A minibinder for a fungal flavoprotein domain-containing protein

The target is a flavoprotein domain-containing protein from leotiomyceta.

Target sequence: MLQIIHTEHDSPRTPLCESPFTASSHSTDNKSHLLLAASGSVATIKIPSIAQSLSHHPRLSILIILTKSASNFLGGQSPEQPHYSSLLQIPNVDGVFLDEEEWVHPWKRGNSILHIELRRWADILVVAPLSANTLAKVTGGFSDNLLTSVVRAWDTTGLVEGSNEGRRKRKRILVAPAMNTAMWRHPITKRQVRVLEEEWGIKEGDEQGEGWFEVLRPMEKELACGDVGDGAMKDWKEIVKVIEARLEL

Starting binder sequence: GKKEKKLRQKILAPLLQILFALTRSISKIRGIFDKIAKKTGSKIAKKIVAFLDKLEAKVKAKRRATYAAYQ

A model of the two together, with the target as the first chain:
Amino acid sequence: MLQIIHTEHDSPRTPLCESPFTASSHSTDNKSHLLLAASGSVATIKIPSIAQSLSHHPRLSILIILTKSASNFLGGQSPEQPHYSSLLQIPNVDGVFLDEEEWVHPWKRGNSILHIELRRWADILVVAPLSANTLAKVTGGFSDNLLTSVVRAWDTTGLVEGSNEGRRKRKRILVAPAMNTAMWRHPITKRQVRVLEEEWGIKEGDEQGEGWFEVLRPMEKELACGDVGDGAMKDWKEIVKVIEARLEL
Amino acid sequence: GKKEKKLRQKILAPLLQILFALTRSISKIRGIFDKIAKKTGSKIAKKIVAFLDKLEAKVKAKRRATYAAYQ
Repeated sequence: MLQIIHTEHDSPRTPLCESPFTASSHSTDNKSHLLLAASGSVATIKIPSIAQSLSHHPRLSILIILTKSASNFLGGQSPEQPHYSSLLQIPNVDGVFLDEEEWVHPWKRGNSILHIELRRWADILVVAPLSANTLAKVTGGFSDNLLTSVVRAWDTTGLVEGSNEGRRKRKRILVAPAMNTAMWRHPITKRQVRVLEEEWGIKEGDEQGEGWFEVLRPMEKELACGDVGDGAMKDWKEIVKVIEARLEL
Repeated sequence: GKKEKKLRQKILAPLLQILFALTRSISKIRGIFDKIAKKTGSKIAKKIVAFLDKLEAKVKAKRRATYAAYQ
């Protein structure tokens, strides 16, 4: 967010995504649109595996959002932590959006707004990992970065897009929390997860049901490891299976 | 070295931007012909859509190759 105040006007940028991005230019591409996001947890290192495992689907387009904290785990420091720019080598990954991307150019009337365009583009948002900090922001309604702005602007009723496109089913936000065991068991985490699962959560089998969140809870065996491991996130292979089921791939 | 990498990136960055823009343009044109094909059943429009899908795939492959050289 500090980038907004200091608008960078003369630094070359690595081209990681279409700029400006508009959802309408992709609305008739006959593809499933996966918005895949990572927040600040070591489990971010699984993003390349998730994207690569999905790369064989011929009509899938993946856009990736990395929070500032998440990008630090993909800096090229080891083979399992490739630089996040290398995500563009994965088939079907059509863009990587860093936190500062929304304000690369000063907004003027008539320009698109990135988090609104990403929301409109996405058939599903998957936040894997969802860090403890981002969980708090989401449930508290804060939108101080690109990812949380997308979540805050999400069409929770299926009515925001209007009748001209036809009614769409409410789109899901899948989240895979990833944090150490002490954080996961903290009373505030339990309250925040309850908000996502019960107050905002999808009720399966209820055709008139409200809700747009689905929580992919951490594995119990990973929680038994305490403060070690990759933040107890659900097995990334299982996350891929859920994505494939929800997008009917 | 570093000077050669910087020069390469300076040359290739505009190309990457062009390849992103070309993909966007292909998608828009595809949308026009896809709408025609669905409304009219035109076999010519369906063939144009299929051609544009193949063209998009080739442009995306070139973008990936260009980005690899950019690194």

All structures and outcomes here are computed predictions, and none has been tested by experiment.

Step 1. The binder receives p.Arg24Lys and p.Arg30Val in its first helix. Arg24 lies against target Ser25 and forms a salt bridge with target Glu18, while Arg30 hydrogen-bonds to the backbone of target Thr28, near the like-charged target Arg59. The design ranks higher, and both mutations are carried forward. Lys24 keeps the salt bridge, meets target His26 and hydrogen-bonds to target Ser25, whereas Val30 only grazes Arg59. Binder Gln17, Ser27 and Asp34 also find new hydrogen bonds. These may contribute, but the gain cannot be assigned to either mutation alone.

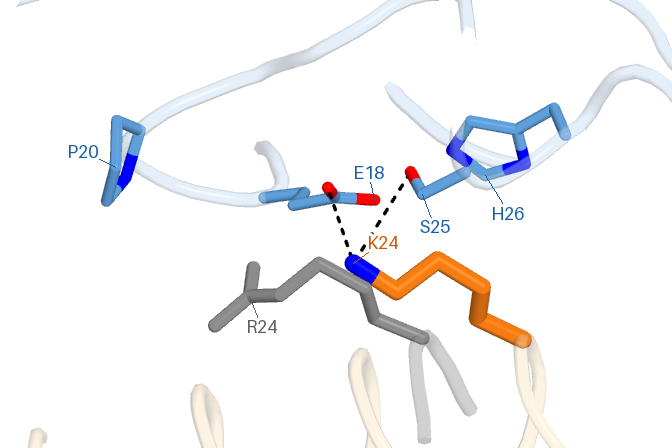
The p.Arg24Lys site, with the old side chain in gray, the new one in orange and target Glu18, Pro20, Ser25 and His26 in blue. Throughout, dashed lines are the polar contacts of just the one model drawn; the discussion ignores those that don't recur across predictions.

Step 2. In the second helix, p.Arg63Asn and p.Arg64Met replace neighbouring arginines. Binder Arg63 pairs with target Asp94, and Arg64 rests against target Leu88 and Gln89. The modelled interface deteriorates sharply, and the pair is dropped. The model cannot place this binder with confidence, so its new contacts are unknown. Loss of the charge facing Asp94 is a plausible cause, as is loss of the long Arg64 side chain.

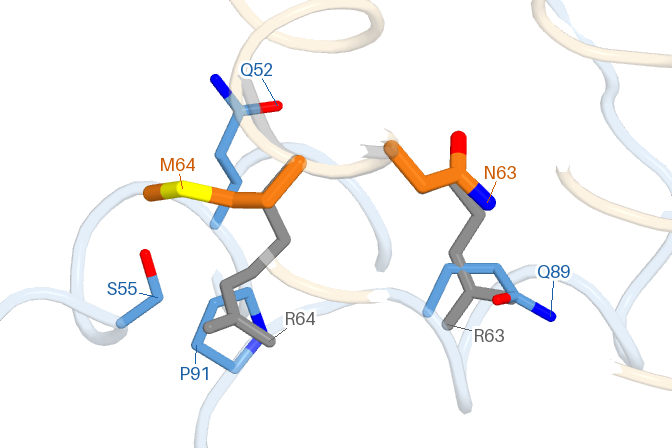
The p.Arg63Asn and p.Arg64Met sites on superimposed binders, with target Gln52, Ser55, Gln89 and Pro91.

Step 3. The mutations p.Lys28Glu and p.Asp34Gln alter binder residues that respectively touch target Ser25 and hydrogen-bond to target Asn30. The variant ranks far lower than the best design so far and is set aside. Glu28 makes only glancing contact, Gln34 bonds to target Arg59, and binder Lys24 loses its salt bridge. Binder Gln17 also loses its hydrogen bonds to the backbone of target Cys17 and Ser19. A new negative charge near target Asp29 may disturb the helix, although the two mutations are not separated.

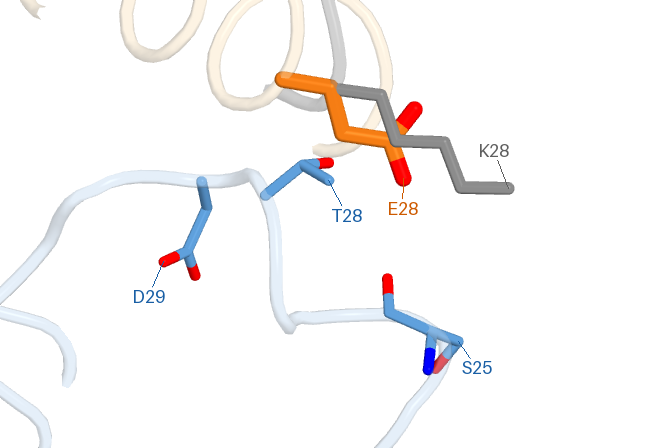
The p.Lys28Glu site, with target Ser25, Thr28 and Asp29.

Step 4. Next come p.Lys24Ala and p.Lys38Asn. Binder Lys24 engages target Glu18, Ser25 and His26, while Lys38 merely brushes target Asn30. By the model, the result is much less likely to bind, and it is discarded. Ala24 holds no lasting contact, Asn38 remains peripheral, and the binder shifts, losing contacts at its Leu16 and Gln17. Position 24 is the likelier cause, since alanine has neither the reach nor the charge to pair with Glu18.

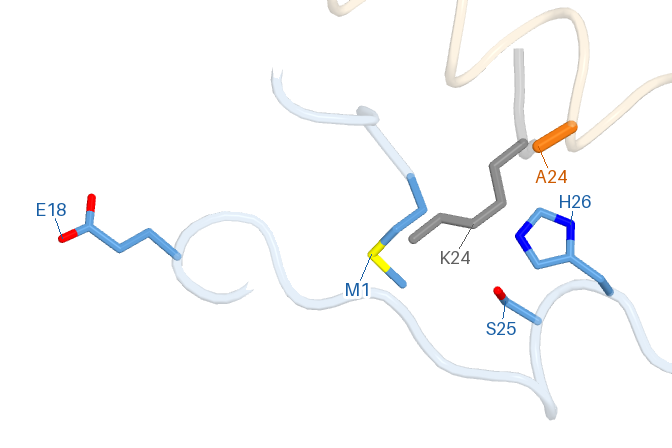
The p.Lys24Ala site, with target Met1, Glu18, Ser25 and His26.

Step 5. This step combines p.Lys28Ser and p.Gly31His. Binder Lys28 leans on target Ser25, and Gly31 sits just within reach of the target loop from Thr28 to Asn30. The design ranks far lower, so neither mutation stays. His31 presses against Thr28, Ser28 scarcely reaches Ser25, and the binder moves, giving up hydrogen bonds from its Gln17 and Lys24. A ring in place of glycine may crowd the loop, though the shorter side chain at 28 could also matter.

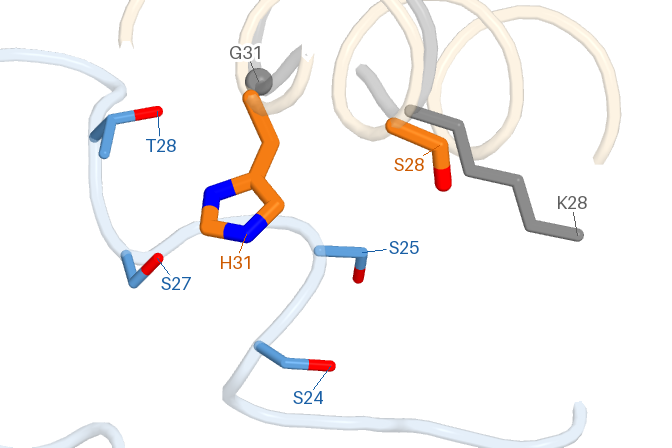
The p.Gly31His and p.Lys28Ser sites on superimposed binders, with target Ser24, Ser25, Ser27 and Thr28.

Step 6. Here p.Leu16Ile and p.Tyr67Phe accompany p.Lys24Arg and p.Val30Arg, which restore the starting residues. Binder Leu16 touches target Pro15, Lys24 pairs with target Glu18, and Val30 skims target Arg59. Binder Tyr67 lies among target Thr14, Leu16, Ser85 and Leu88, hydrogen-bonding to Ser85. The modelled interface improves, and all four are kept. Ile16 and Arg24 retain the Pro15 contact and the salt bridge, and Arg30 lies against Arg59 despite their like charges. Phe67 lacks the hydrogen bond and contacts target Thr14, Pro15, Ser85 and Leu88. This largely nonpolar patch may suit a plain aromatic ring, but no single mutation can take the credit.

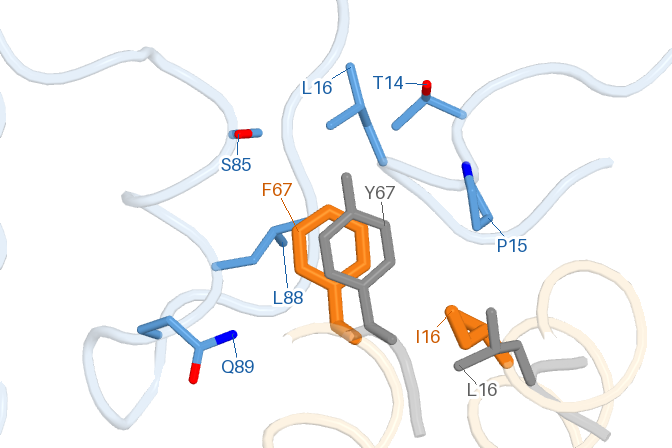
The p.Tyr67Phe and p.Leu16Ile sites, with target Thr14, Pro15, Leu16, Ser85, Leu88 and Gln89.

Step 7. The single mutation p.Arg64Thr changes a binder residue that lies along target Gln89 and bonds to it through its own backbone. The variant ranks far lower and is not retained. Thr64 bonds to the backbone of Gln89, but the binder shifts: its Phe20 gains other partners, while its Ile16 and Gln17 lose contacts. A short, branched side chain probably cannot brace the second helix as arginine does.

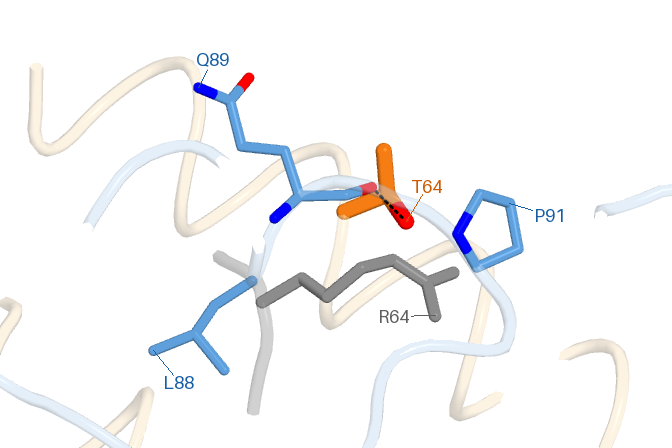
The p.Arg64Thr site, with target Leu88, Gln89 and Pro91.

Step 8. With p.Ile18Leu, the change falls on a first-helix residue that has no persistent contact with the target. The ranking is essentially unchanged, and Ile18 stays. Leu18 is equally uninvolved, as might be expected when similar nonpolar side chains are exchanged outside the contact surface.

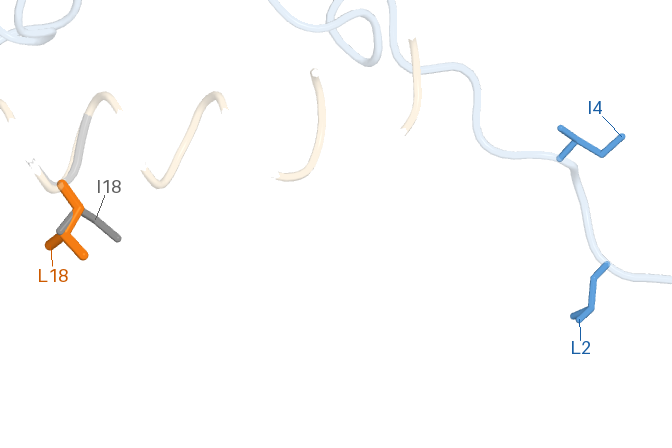
The p.Ile18Leu site, with target Leu2 and Ile4.

Step 9. The mutation p.Thr23Gly removes another first-helix side chain that does not consistently touch the target. This design ranks higher and becomes the best design so far. Gly23 makes no lasting contact either, but binder Gln17 now meets target Glu18, binder Ser27 bonds to target Lys31, and binder Glu56 pairs with target Arg59. Contacts at position 23 do not explain the gain, though less bulk may let the helix settle slightly differently.

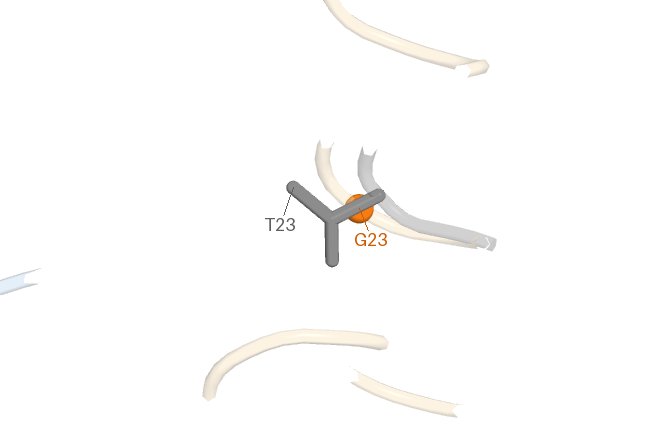
The p.Thr23Gly site, with no target residue near enough to be drawn.

Step 10. The binder takes p.Arg30Ile, p.Gly31Ala, p.Phe67Tyr and p.Tyr70Phe. Arg30 adjoins target Arg59, the Gly31 backbone bonds to target Asn30, and Phe67 covers the patch around target Pro15 and Leu88. Tyr70 touches target Thr14 and Pro15 and bonds to the backbone of target Pro12 and Arg13. The modelled interface deteriorates greatly, and the set is dropped. Both rings keep their packing, but Phe70 has no hydroxyl for those bonds. Ile30 hardly reaches Arg59, and Ala31 contacts target Asp29 and Asn30. The missing hydroxyl or crowding at 31 could contribute, but neither is isolated.

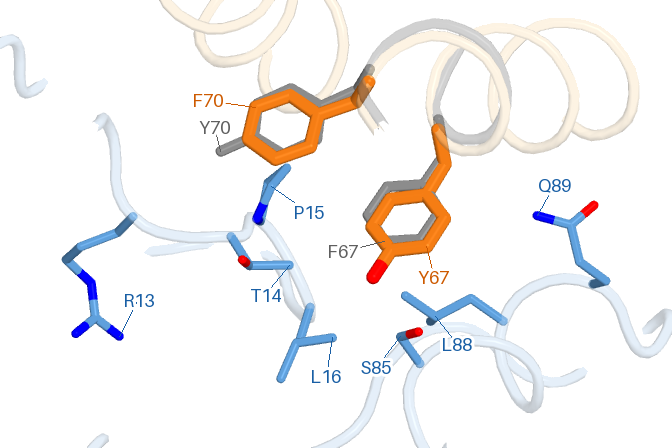
The p.Phe67Tyr and p.Tyr70Phe sites, with target Arg13 to Leu16, Ser85, Leu88 and Gln89.

Step 11. The mutations are p.Ala13Ser, p.Gln17Arg, p.Arg30Ile and p.Glu56Tyr. Binder Ala13 grazes target Pro15, Gln17 bonds to the backbone of target Cys17 and Ser19, Arg30 touches target Arg59, and Glu56 forms salt bridges with target Lys31 and Arg59. The model finds this variant far less likely to bind, and it goes no further. No reliable arrangement emerges from which to read contacts. Replacing polar anchors on both helices at once is a possible reason.

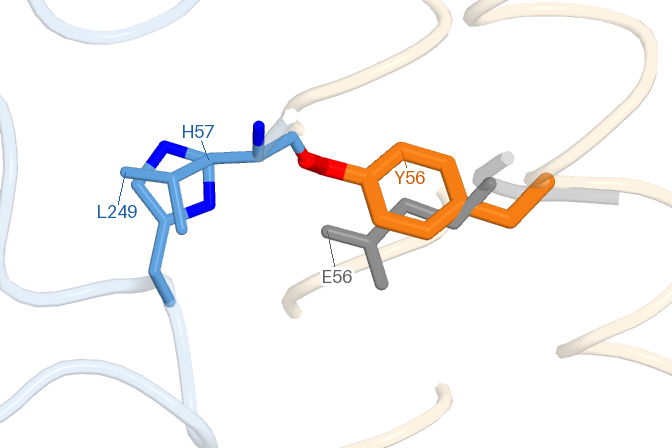
The p.Glu56Tyr site on superimposed binders, with target His57 and Leu249.

Step 12. A charge reversal, p.Lys6Glu, replaces the binder lysine that pairs with target Glu8. The design ranks about level with the best design so far, which keeps Lys6. Glu6 only brushes target Pro12. The salt bridge thus appears dispensable, perhaps because ion pairs at an exposed rim contribute little.

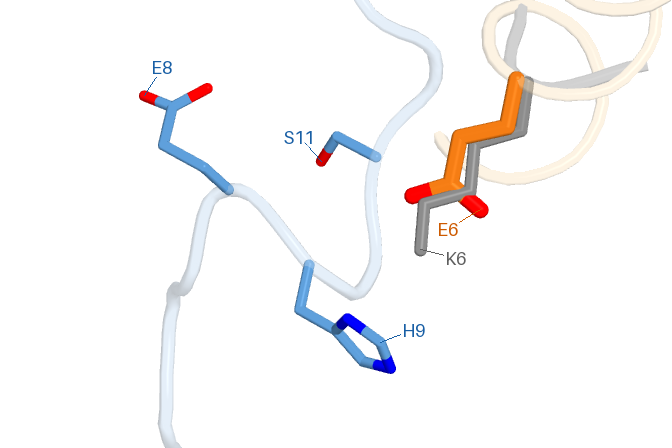
The p.Lys6Glu site, with target Glu8, His9 and Ser11.

Step 13. This step pairs p.Gln17Tyr with p.Arg64Met. Binder Gln17 holds the target loop from Cys17 to Ser19, and Arg64 lies across target Leu88 and Gln89. The variant ranks much lower and is discarded. Its placement is too uncertain for contacts to be described. Tyrosine may be unable to copy the hydrogen bonding of glutamine, but step 7 suggests that replacing Arg64 could suffice.

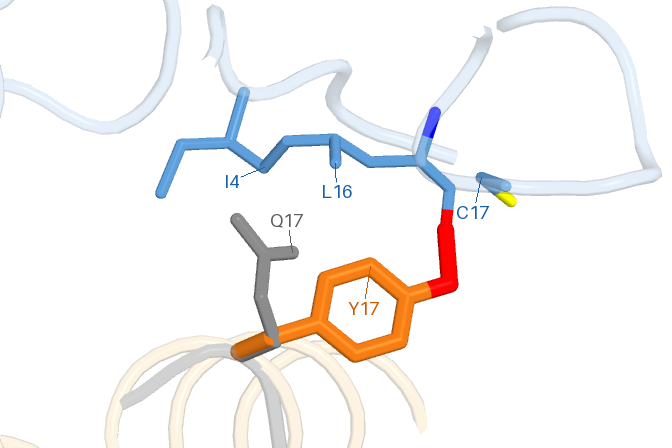
The p.Gln17Tyr site on superimposed binders, with target Ile4, Leu16 and Cys17.

Step 14. The binder receives p.Lys6Leu, p.Ile32Ser, p.Asp53Gln and p.Glu56Lys. Lys6 pairs with target Glu8, Ile32 skims target Thr28, Asp53 pairs with target Arg59, and Glu56 pairs with target Lys31 and Arg59. Binding becomes much less likely by the model, and none is kept. The complex has no dependable predicted geometry. Removing acids that face basic target residues, and adding a lysine there, plausibly turns attraction into repulsion, though the other mutations may contribute.

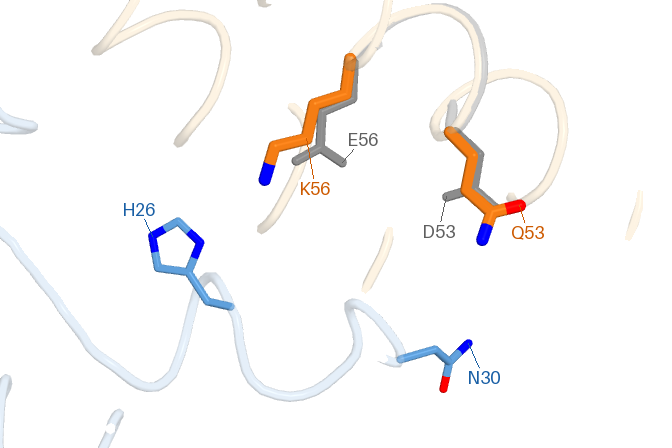
The p.Glu56Lys and p.Asp53Gln sites on superimposed binders, with target His26 and Asn30.

Step 15. Here p.Phe20Met, p.Arg30Asp, p.Asp34Asn and p.Arg64Thr come together. Binder Phe20 covers target Leu16 to Glu18, Arg30 adjoins target Arg59, Asp34 bonds to target Asn30, and Arg64 contacts target Leu88 and Gln89. The modelled interface deteriorates steeply, and the set is dropped. Asp30 gains a salt bridge with Arg59 and Asn34 still bonds to Asn30, but Met20 touches only target Cys17 and Leu88, Thr64 loses Leu88, and binder Gln17 releases its loop. These losses apparently outweigh the new charge pair, consistent with p.Arg64Thr alone.

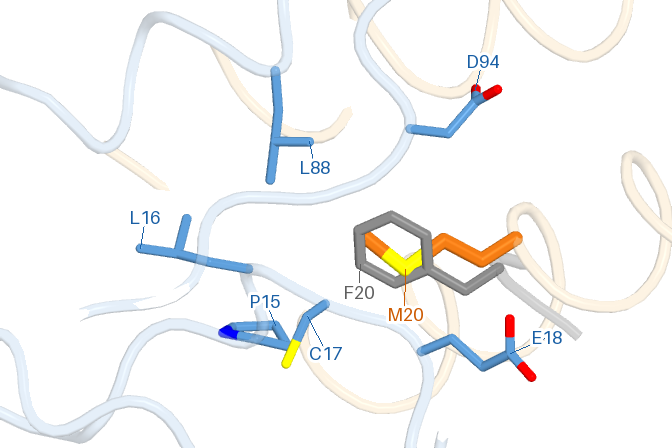
The p.Phe20Met site, with target Pro15 to Glu18, Leu88 and Asp94.

The best design overall comes from step 9. It ranks far higher than the start and differs from it by p.Leu16Ile, p.Thr23Gly and p.Tyr67Phe.

Final binder sequence: GKKEKKLRQKILAPLIQILFALGRSISKIRGIFDKIAKKTGSKIAKKIVAFLDKLEAKVKAKRRATFAAYQ

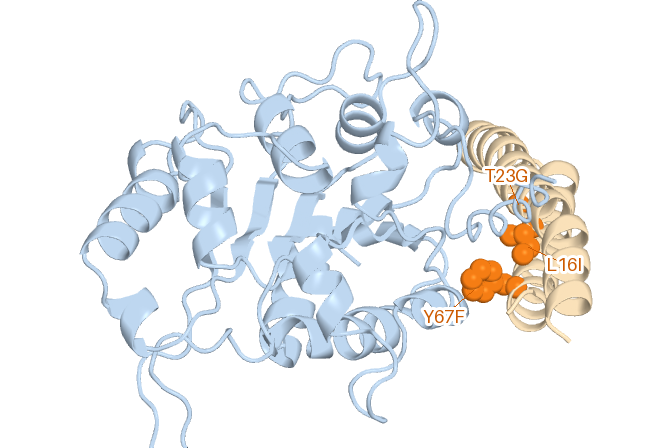
The final complex, with the target in pale blue, the binder in pale orange and side chains that differ from the start as orange spheres.

The predictions favor a binder that covers the target loop from Pro12 to Ser19 with nonpolar and aromatic side chains at binder positions 16, 20 and 67, while its Gln17 and Tyr70 bond to the loop backbone. They favor a long positive side chain at 24 facing target Glu18, acids at 53 and 56 facing target Arg59 and Lys31, and arginines at 63 and 64 facing target Asp94 and Gln89. Single mutations support arginine over threonine at 64 and glycine over threonine at 23, while the other preferences rest on contacts and combined mutations. Binder positions 6 and 18 tolerate the single changes tried, and position 30 shows no simple charge rule. The predictions argue against short side chains at 24 or 64 and, less certainly, against adding bulk at 31, replacing Lys28 or Gln17, or removing the acids at 53 and 56.